Minibinder interface on a RelE/ParE family toxin

A tyrosine on the target's first strand, bulky and aromatic yet polar at its tip, marks the site studied here. Beside that strand lie helices bearing leucines and a phenylalanine, with charged residues around them. The target is a type II toxin-antitoxin system RelE/ParE family toxin from the Bacteroidota/Chlorobiota group, possibly just one domain of it. All structures here are computer models, and every binding effect is predicted from them rather than measured.

Target sequence: MLKVYLSPLAEKKLSLLLEFIEQQWAKKERDEFLQKVLNAFKRVATHPESCPKSDTFPNLFKCVVSKQTSFFYRFNSEELEIITVFDNRQDPHKIDSDIKKYFSQ

Starting binder, 88 residues: MTFSDLLQFMADYGEAKANGKDGEKYYKKAKEIEKEALKEIKNDKEILKEANKIIKEADDAYNEKDGIYDYLIQLKANSLKRKFERKQ

Predicted structure:
Amino acid sequence: MLKVYLSPLAEKKLSLLLEFIEQQWAKKERDEFLQKVLNAFKRVATHPESCPKSDTFPNLFKCVVSKQTSFFYRFNSEELEIITVFDNRQDPHKIDSDIKKYFSQ
Amino acid sequence: MTFSDLLQFMADYGEAKANGKDGEKYYKKAKEIEKEALKEIKNDKEILKEANKIIKEADDAYNEKDGIYDYLIQLKANSLKRKFERKQ
Repeated sequence: MLKVYLSPLAEKKLSLLLEFIEQQWAKKERDEFLQKVLNAFKRVATHPESCPKSDTFPNLFKCVVSKQTSFFYRFNSEELEIITVFDNRQDPHKIDSDIKKYFSQ
Repeated sequence: MTFSDLLQFMADYGEAKANGKDGEKYYKKAKEIEKEALKEIKNDKEILKEANKIIKEADDAYNEKDGIYDYLIQLKANSLKRKFERKQ
């Protein structure tokens, strides 16, 4: 099982999603969402090749958590880094822009 | 006895609890050194903000005995520790 890290971008995006869900619904829905995301992180940490490569970023992999949520990650023999977490209905150009900006910094 | 040690105790707490083990000693060790550890980073507003979020999440998980956040505490603590040590 690879050691998992959150990028600063992923930490920010996850925090924003958790806050949004709690404000729109409740703590229960926030906690259920979080559990799904964390279970997916554990799954890719154990089977890092289980998700397809990104079409836009060939050095990244894309894991679909649910109809609403996906994340991008990368890994090597020792570590797995979560690059970002996002709502599948968000503008793909914005998601790509955030990733490009993160890697240019 | 440093900020890195605080984050390591928080990560060990989260890991132990996420694996169904007793994490209480790590949580208590983290609380014991928390005040001194935070002094090390008092001038880094971004790191301090992230640290306080992890501390609040750990306190909530400990007091409420809710296991849903145990793995997240581990992830955040490990990630912030890596970020902090890279700045040193």

The binder presents its fourth helix and the preceding loop. Its Ile68, Tyr69, Tyr71 and Leu72 face the target helix running through Asp31, Leu34, Leu38 and Lys42, while its Leu75, Asn78, Ser79 and Arg82 follow the target strand around Tyr5. Each mutant is built from and compared with the parent, the best design so far, which begins as the starting binder.

Applied to the parent, p.Glu15Leu is predicted to disfavor binding strongly. Neither side chain at this position in the binder's first helix holds a steady target contact. Binder Arg82 loses its salt bridge to target Glu79, but the contacts do not explain how the replacement would cause that.

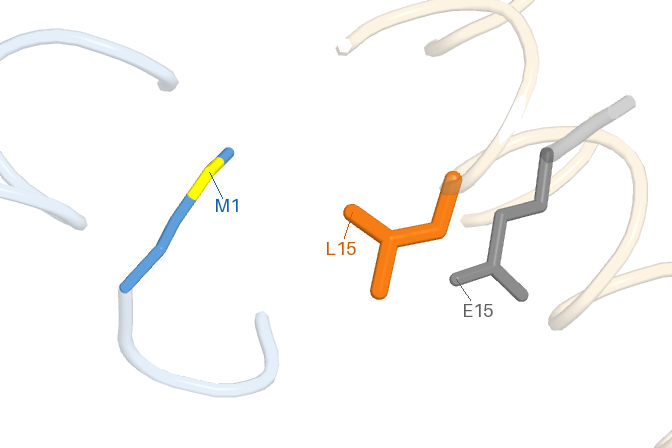
Close-up of p.Glu15Leu with target Met1, showing the old side chain in gray, the new one in orange and the target in blue. Only one of the repeated predictions is pictured each time, with dashes for its possible hydrogen bonds; the discussion ignores those that don't recur across predictions.

For p.Arg82Met, the predicted binding verdict is highly unfavorable. The arginine, in the binder's fourth helix, lies against target Tyr5 and pairs with target Glu79. Methionine still reaches the ring but has no charge to offer the glutamate, which suggests that a long side chain alone is not enough here.

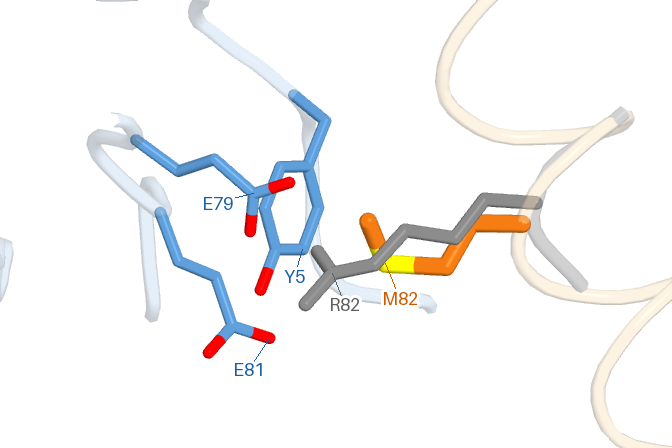
Close-up of p.Arg82Met with target Tyr5, Glu79 and Glu81.

The pair p.Ile68Leu + p.Leu72Lys makes the binder's modelled binding far worse. In the parent, the loop residue Ile68 rests on target Asp31 and Gln35, and Leu72 covers target Leu34 and Leu38. The mutant cannot be placed reliably on the target. A charge facing those leucines is a plausible cause, though neither replacement is tested alone.

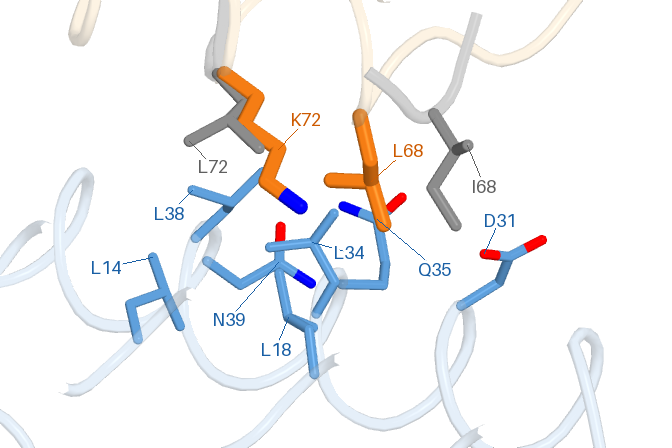
Close-up of p.Ile68Leu + p.Leu72Lys, laid onto the parent's pose, with target residues including Asp31, Leu34, Gln35 and Leu38.

Evaluated, p.Tyr71Trp comes out as a predicted loss. The binder's tyrosine sits against target Leu38 and Lys42, and tryptophan extends this to target Val4 and Phe41. However, binder Leu72 leaves target Leu38 and binder Asn78 leaves target Lys3, so the larger ring may gain its reach at its neighbors' expense.

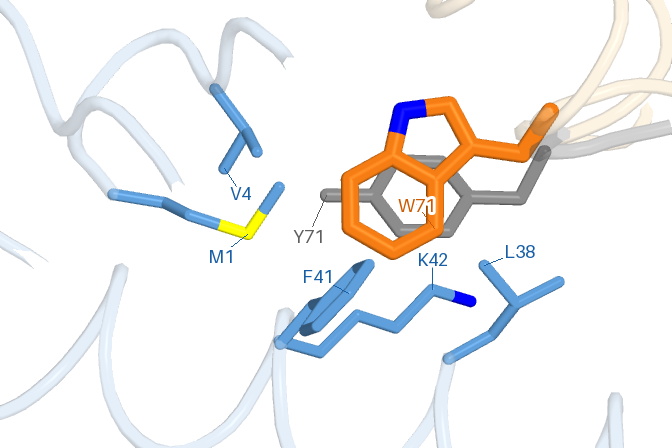
Close-up of p.Tyr71Trp with target Met1, Val4, Leu38, Phe41 and Lys42.

In the parent, p.Tyr69Val is expected to disfavor binding. Tyr69, at the near end of the binder's fourth helix, hydrogen-bonds to target Arg30 and Asp31 and leans on Asp31 and Leu34. Valine keeps no steady contact, presumably being too short and lacking a polar tip.

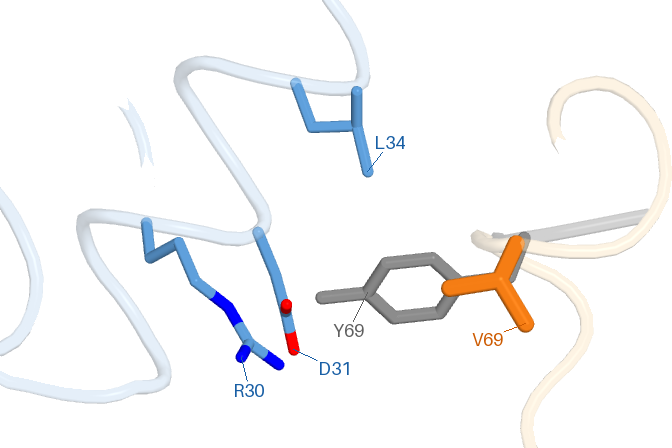
Close-up of p.Tyr69Val with target Arg30, Asp31 and Leu34.

Looking at p.Lys76Met, the computed verdict is very unfavorable. This lysine in the binder's fourth helix only grazes target Leu6 and Ser15, and methionine has no lasting partner. The binder shifts, and its Lys83 pairs with target Glu11. Positive charge may matter near that glutamate, but the lysine's faint contacts do not account for so large an effect.

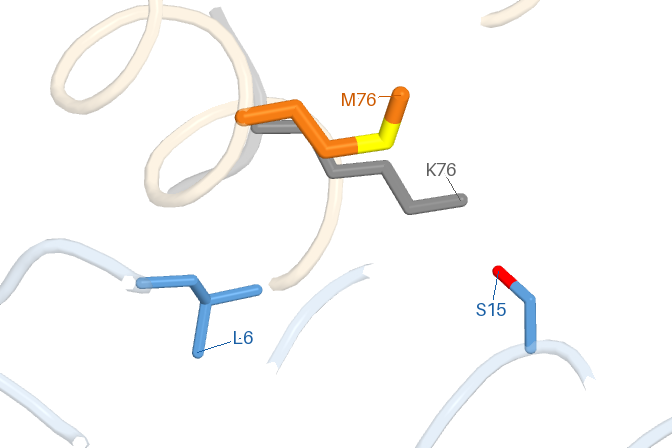
Close-up of p.Lys76Met with target Leu6 and Ser15.

With p.Tyr71Phe, the binder is predicted to bind worse. Phenylalanine retains target Leu38 and Lys42, while binder Leu75 gains target Tyr5 and binder Leu72 loses target Leu34. Only a hydroxyl is removed, and it has no hydrogen bond to the target in the parent, so the reason is unclear.

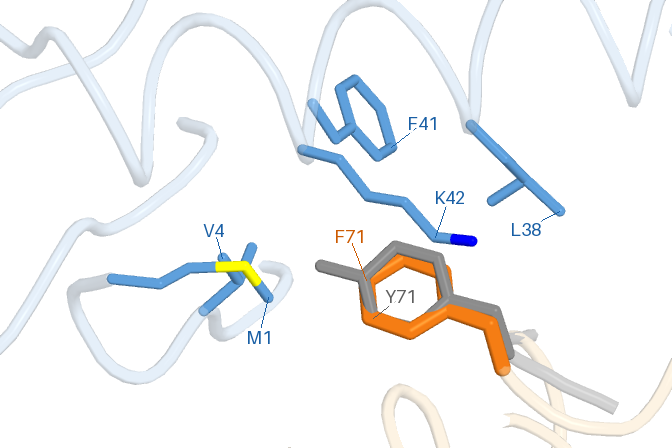
Close-up of p.Tyr71Phe with target Met1, Val4, Leu38, Phe41 and Lys42.

Assessed together, p.Tyr71Gln + p.Arg82Met give a large predicted loss. Glutamine touches target Leu38 but not Lys42, and methionine again keeps target Tyr5 without the salt bridge. The binder moves, pairing its Asp66 with target Lys27 but giving up the Tyr69 bond to target Asp31, Leu72's contact with target Leu38 and Ser79's packing on target Leu6. Since p.Arg82Met is costly alone, glutamine's share is uncertain.

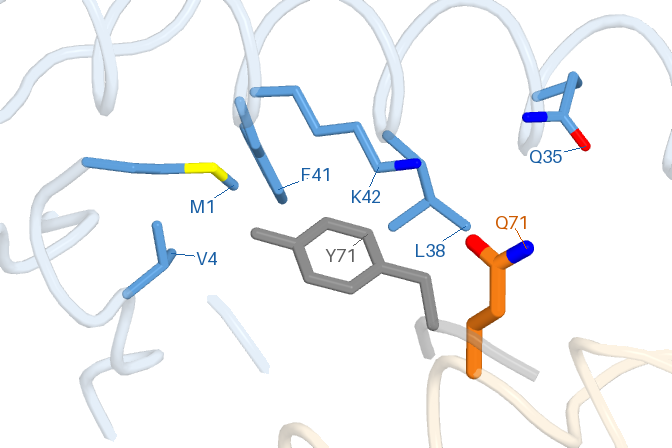
Close-up of p.Tyr71Gln with target residues including Gln35, Leu38 and Lys42.

Introduced into the parent, p.Ser79Asn strongly disfavors modelled binding. Both side chains hydrogen-bond to the backbone of target Leu6 and nestle against that residue. Yet binder Leu72 loses target Leu34, and binder Arg82 loses its bridge to target Glu79. Space against the strand is probably tight enough that a larger residue unsettles the helix.

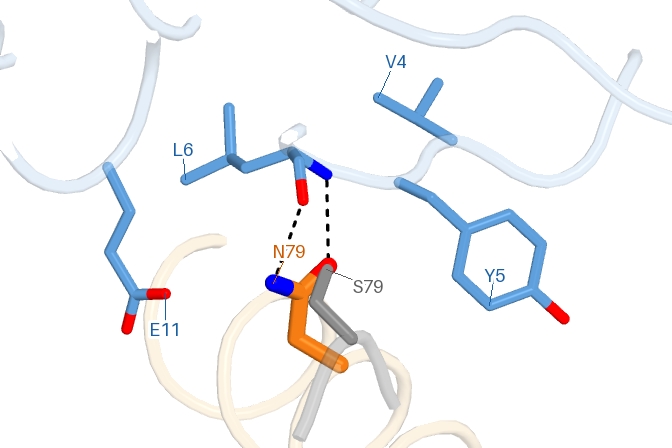
Close-up of p.Ser79Asn with target Val4, Tyr5, Leu6 and Glu11.

For p.Tyr69Ile + p.Leu75Tyr, the predicted verdict is heavily unfavorable. Isoleucine forfeits the hydrogen bonds to target Arg30 and Asp31 and merely brushes target Leu18. At binder position 75, leucine meets target Val4 and Phe41, whereas tyrosine meets Val4, Leu6 and Leu38. The pose changes, parting binder Tyr71 from target Lys42 and binder Leu72 from target Leu38. Lost bonds and added bulk could both contribute.

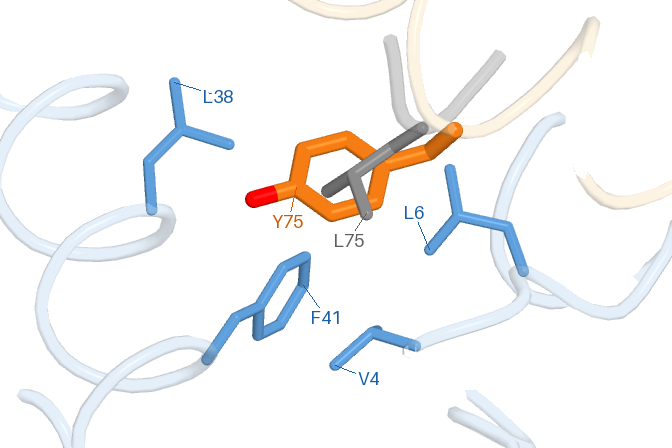
Close-up of p.Leu75Tyr with target Val4, Leu6, Leu38 and Phe41.

The replacement p.Tyr71Lys makes the binder's expected binding worse. Lysine keeps target Leu38, drops Lys42 and hydrogen-bonds to Gln35. Binder Asp66 and Arg86 gain salt bridges to target Arg30 and Glu79 respectively, but binder Tyr69 loses its hydrogen bonds and Leu72 slips off target Leu38. The new peripheral pairs apparently do not repay the disturbance.

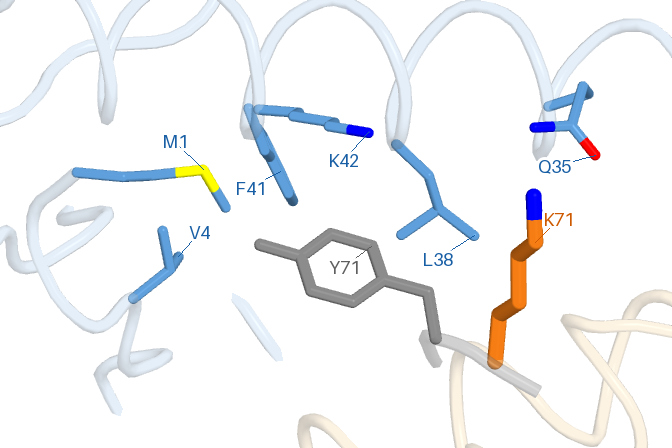
Close-up of p.Tyr71Lys with target residues including Gln35, Leu38 and Lys42.

On evaluation, p.Tyr69Met is a large predicted loss. Methionine only skims target Arg30 and Leu34, without the tyrosine's hydrogen bonds, although binder Asp66 picks up target Lys27 and binder Leu75 picks up target Tyr5. Together with valine, this suggests that the position needs a polar-tipped ring more than simple hydrophobic length.

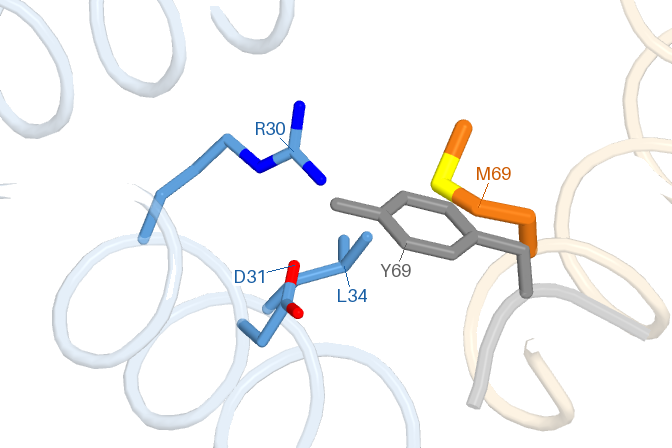
Close-up of p.Tyr69Met with target Arg30, Asp31 and Leu34.

Applied to the parent, p.Ile54Leu + p.Asn78Phe is computed to disfavor binding. Position 54, in the binder's third helix, has no steady target contact either way. Phenylalanine lies on target Lys3 and Tyr5 just as asparagine does. The contacts neither explain the result nor show which replacement is responsible.

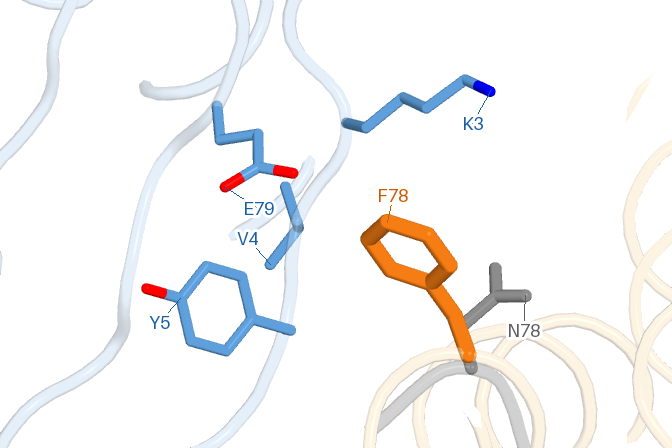
Close-up of p.Asn78Phe with target Lys3, Val4, Tyr5 and Glu79.

Looking at p.Ile68His + p.Ser79Met, the modelled verdict is strongly unfavorable. The parent's isoleucine meets target Asp31 and Gln35 and its serine bonds to the target Leu6 backbone, but no dependable pose emerges for the mutant. Crowding by methionine would agree with the asparagine result at binder position 79, though histidine may also contribute.

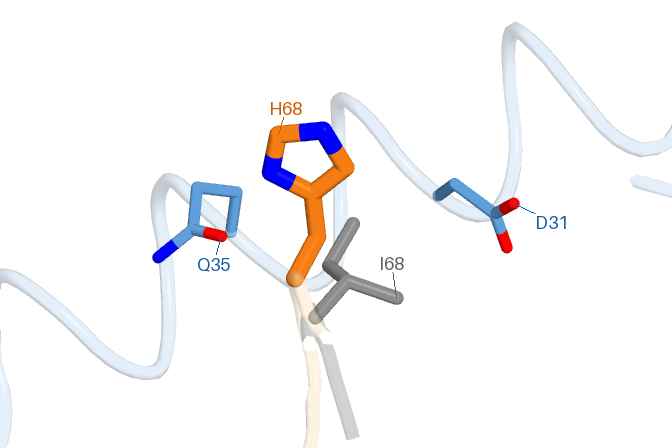
Close-up of p.Ile68His, laid onto the parent's pose, with target Asp31 and Gln35.

With p.Leu75Ile, the binder is predicted to bind better. Leucine touches target Val4 and Phe41; isoleucine gives up Phe41 and lies along Val4, Tyr5 and Leu6. Binder Tyr71 also reaches target Met1. Isoleucine is the same size but branches nearer the backbone, a shape that seems to fit the strand more closely. This mutant becomes the parent.

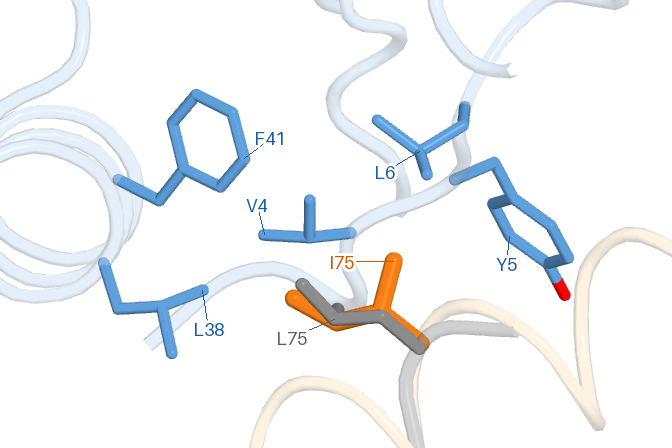
Close-up of p.Leu75Ile with target Val4, Tyr5, Leu6, Leu38 and Phe41.

Assessed together, p.Ile68Thr + p.Asn78His are predicted to be about neutral. Binder Ile68 now rests on target Asp31 and Leu34; threonine meets Asp31 and Gln35, with a backbone hydrogen bond to Gln35. Histidine keeps target Lys3 and Tyr5 and bonds to target Glu79, while binder Arg82 loses the parent's bridge to target Glu81. Gains and losses may cancel, and the parent is retained.

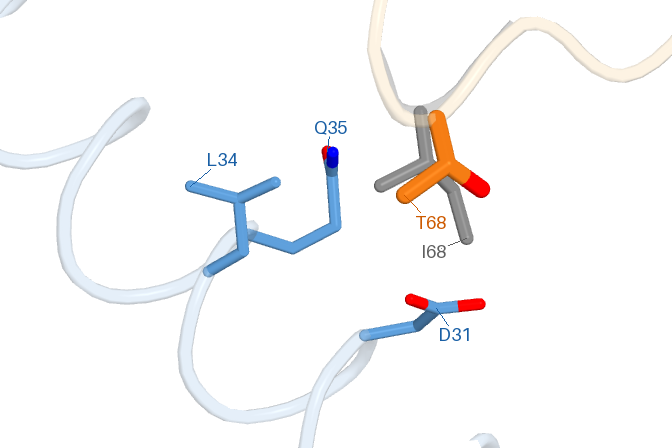
Close-up of p.Ile68Thr with target Asp31, Leu34 and Gln35.

In this parent, p.Tyr71Met + p.Ile75Val is expected to disfavor binding strongly. Methionine exchanges target Met1 and Leu38 for Phe41, keeping Lys42, and valine holds target Val4 and Leu6 but misses Tyr5. Binder Ile68 gains target Gln35, while binder Arg82 loses target Glu79. Both replacements trim the center of the interface, possibly underfilling it, but their effects cannot be separated.

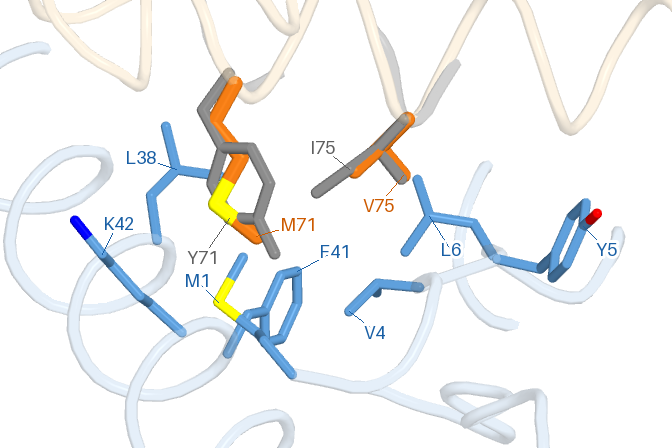
Close-up of p.Tyr71Met + p.Ile75Val with target Met1, Val4, Tyr5, Leu6, Leu38, Phe41 and Lys42.

For p.Ala18Ser + p.Ile68Val, the predicted verdict is favorable. In the binder's first helix, alanine has no steady target contact and serine just grazes target Lys42. Valine meets target Asp31 and Leu34, as isoleucine does. These small differences do not explain the gain or assign it to either replacement. Both are carried forward.

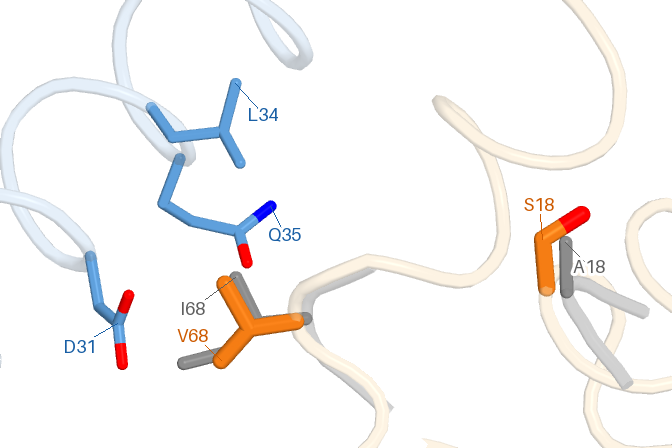
Close-up of p.Ala18Ser + p.Ile68Val with target Asp31, Leu34 and Gln35.

The best design overall is therefore p.Ala18Ser + p.Ile68Val + p.Leu75Ile. It is predicted to bind far better than the starting binder, and its interface is modelled with confidence.

Final binder: MTFSDLLQFMADYGEAKSNGKDGEKYYKKAKEIEKEALKEIKNDKEILKEANKIIKEADDAYNEKDGVYDYLIQIKANSLKRKFERKQ

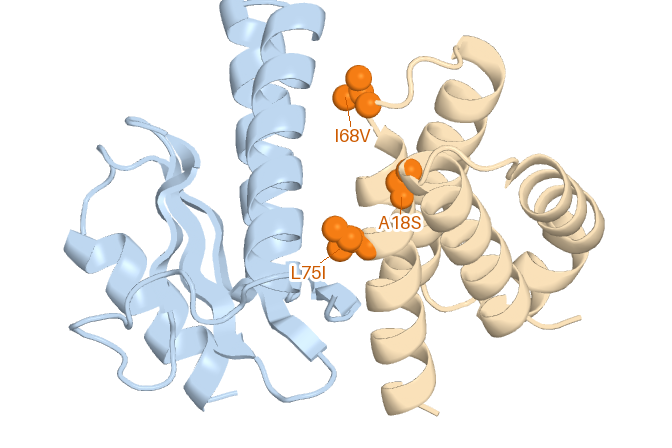
The final complex, with the target in pale blue, the binder in pale orange and the side chains that differ from the start as orange spheres.

The predictions favor a binder with a closely fitted hydrophobic center: Ile75 along target Val4, Tyr5 and Leu6, Leu72 over target Leu34 and Leu38, and Tyr71 against target Met1, Leu38 and Lys42. Polar anchors flank it. Binder Tyr69 bonds to target Arg30, the small Ser79 bonds to the target Leu6 backbone, and Arg82 lies on target Tyr5 while pairing with Glu79 and Glu81. Binder Lys76 pairs with target Glu11 in the final model. Binder positions 68 and 78 appear more flexible, with valine and asparagine in the best design and threonine plus histidine tolerated together.

The predictions argue against replacing either interface tyrosine, enlarging binder Ser79, removing the positive charge at binder position 76 or 82, or putting leucine at binder position 15. Lysine at binder position 72 and tyrosine or valine at 75 are also suspect, though seen only in combinations. Added contacts appear to be worth little when they displace existing ones.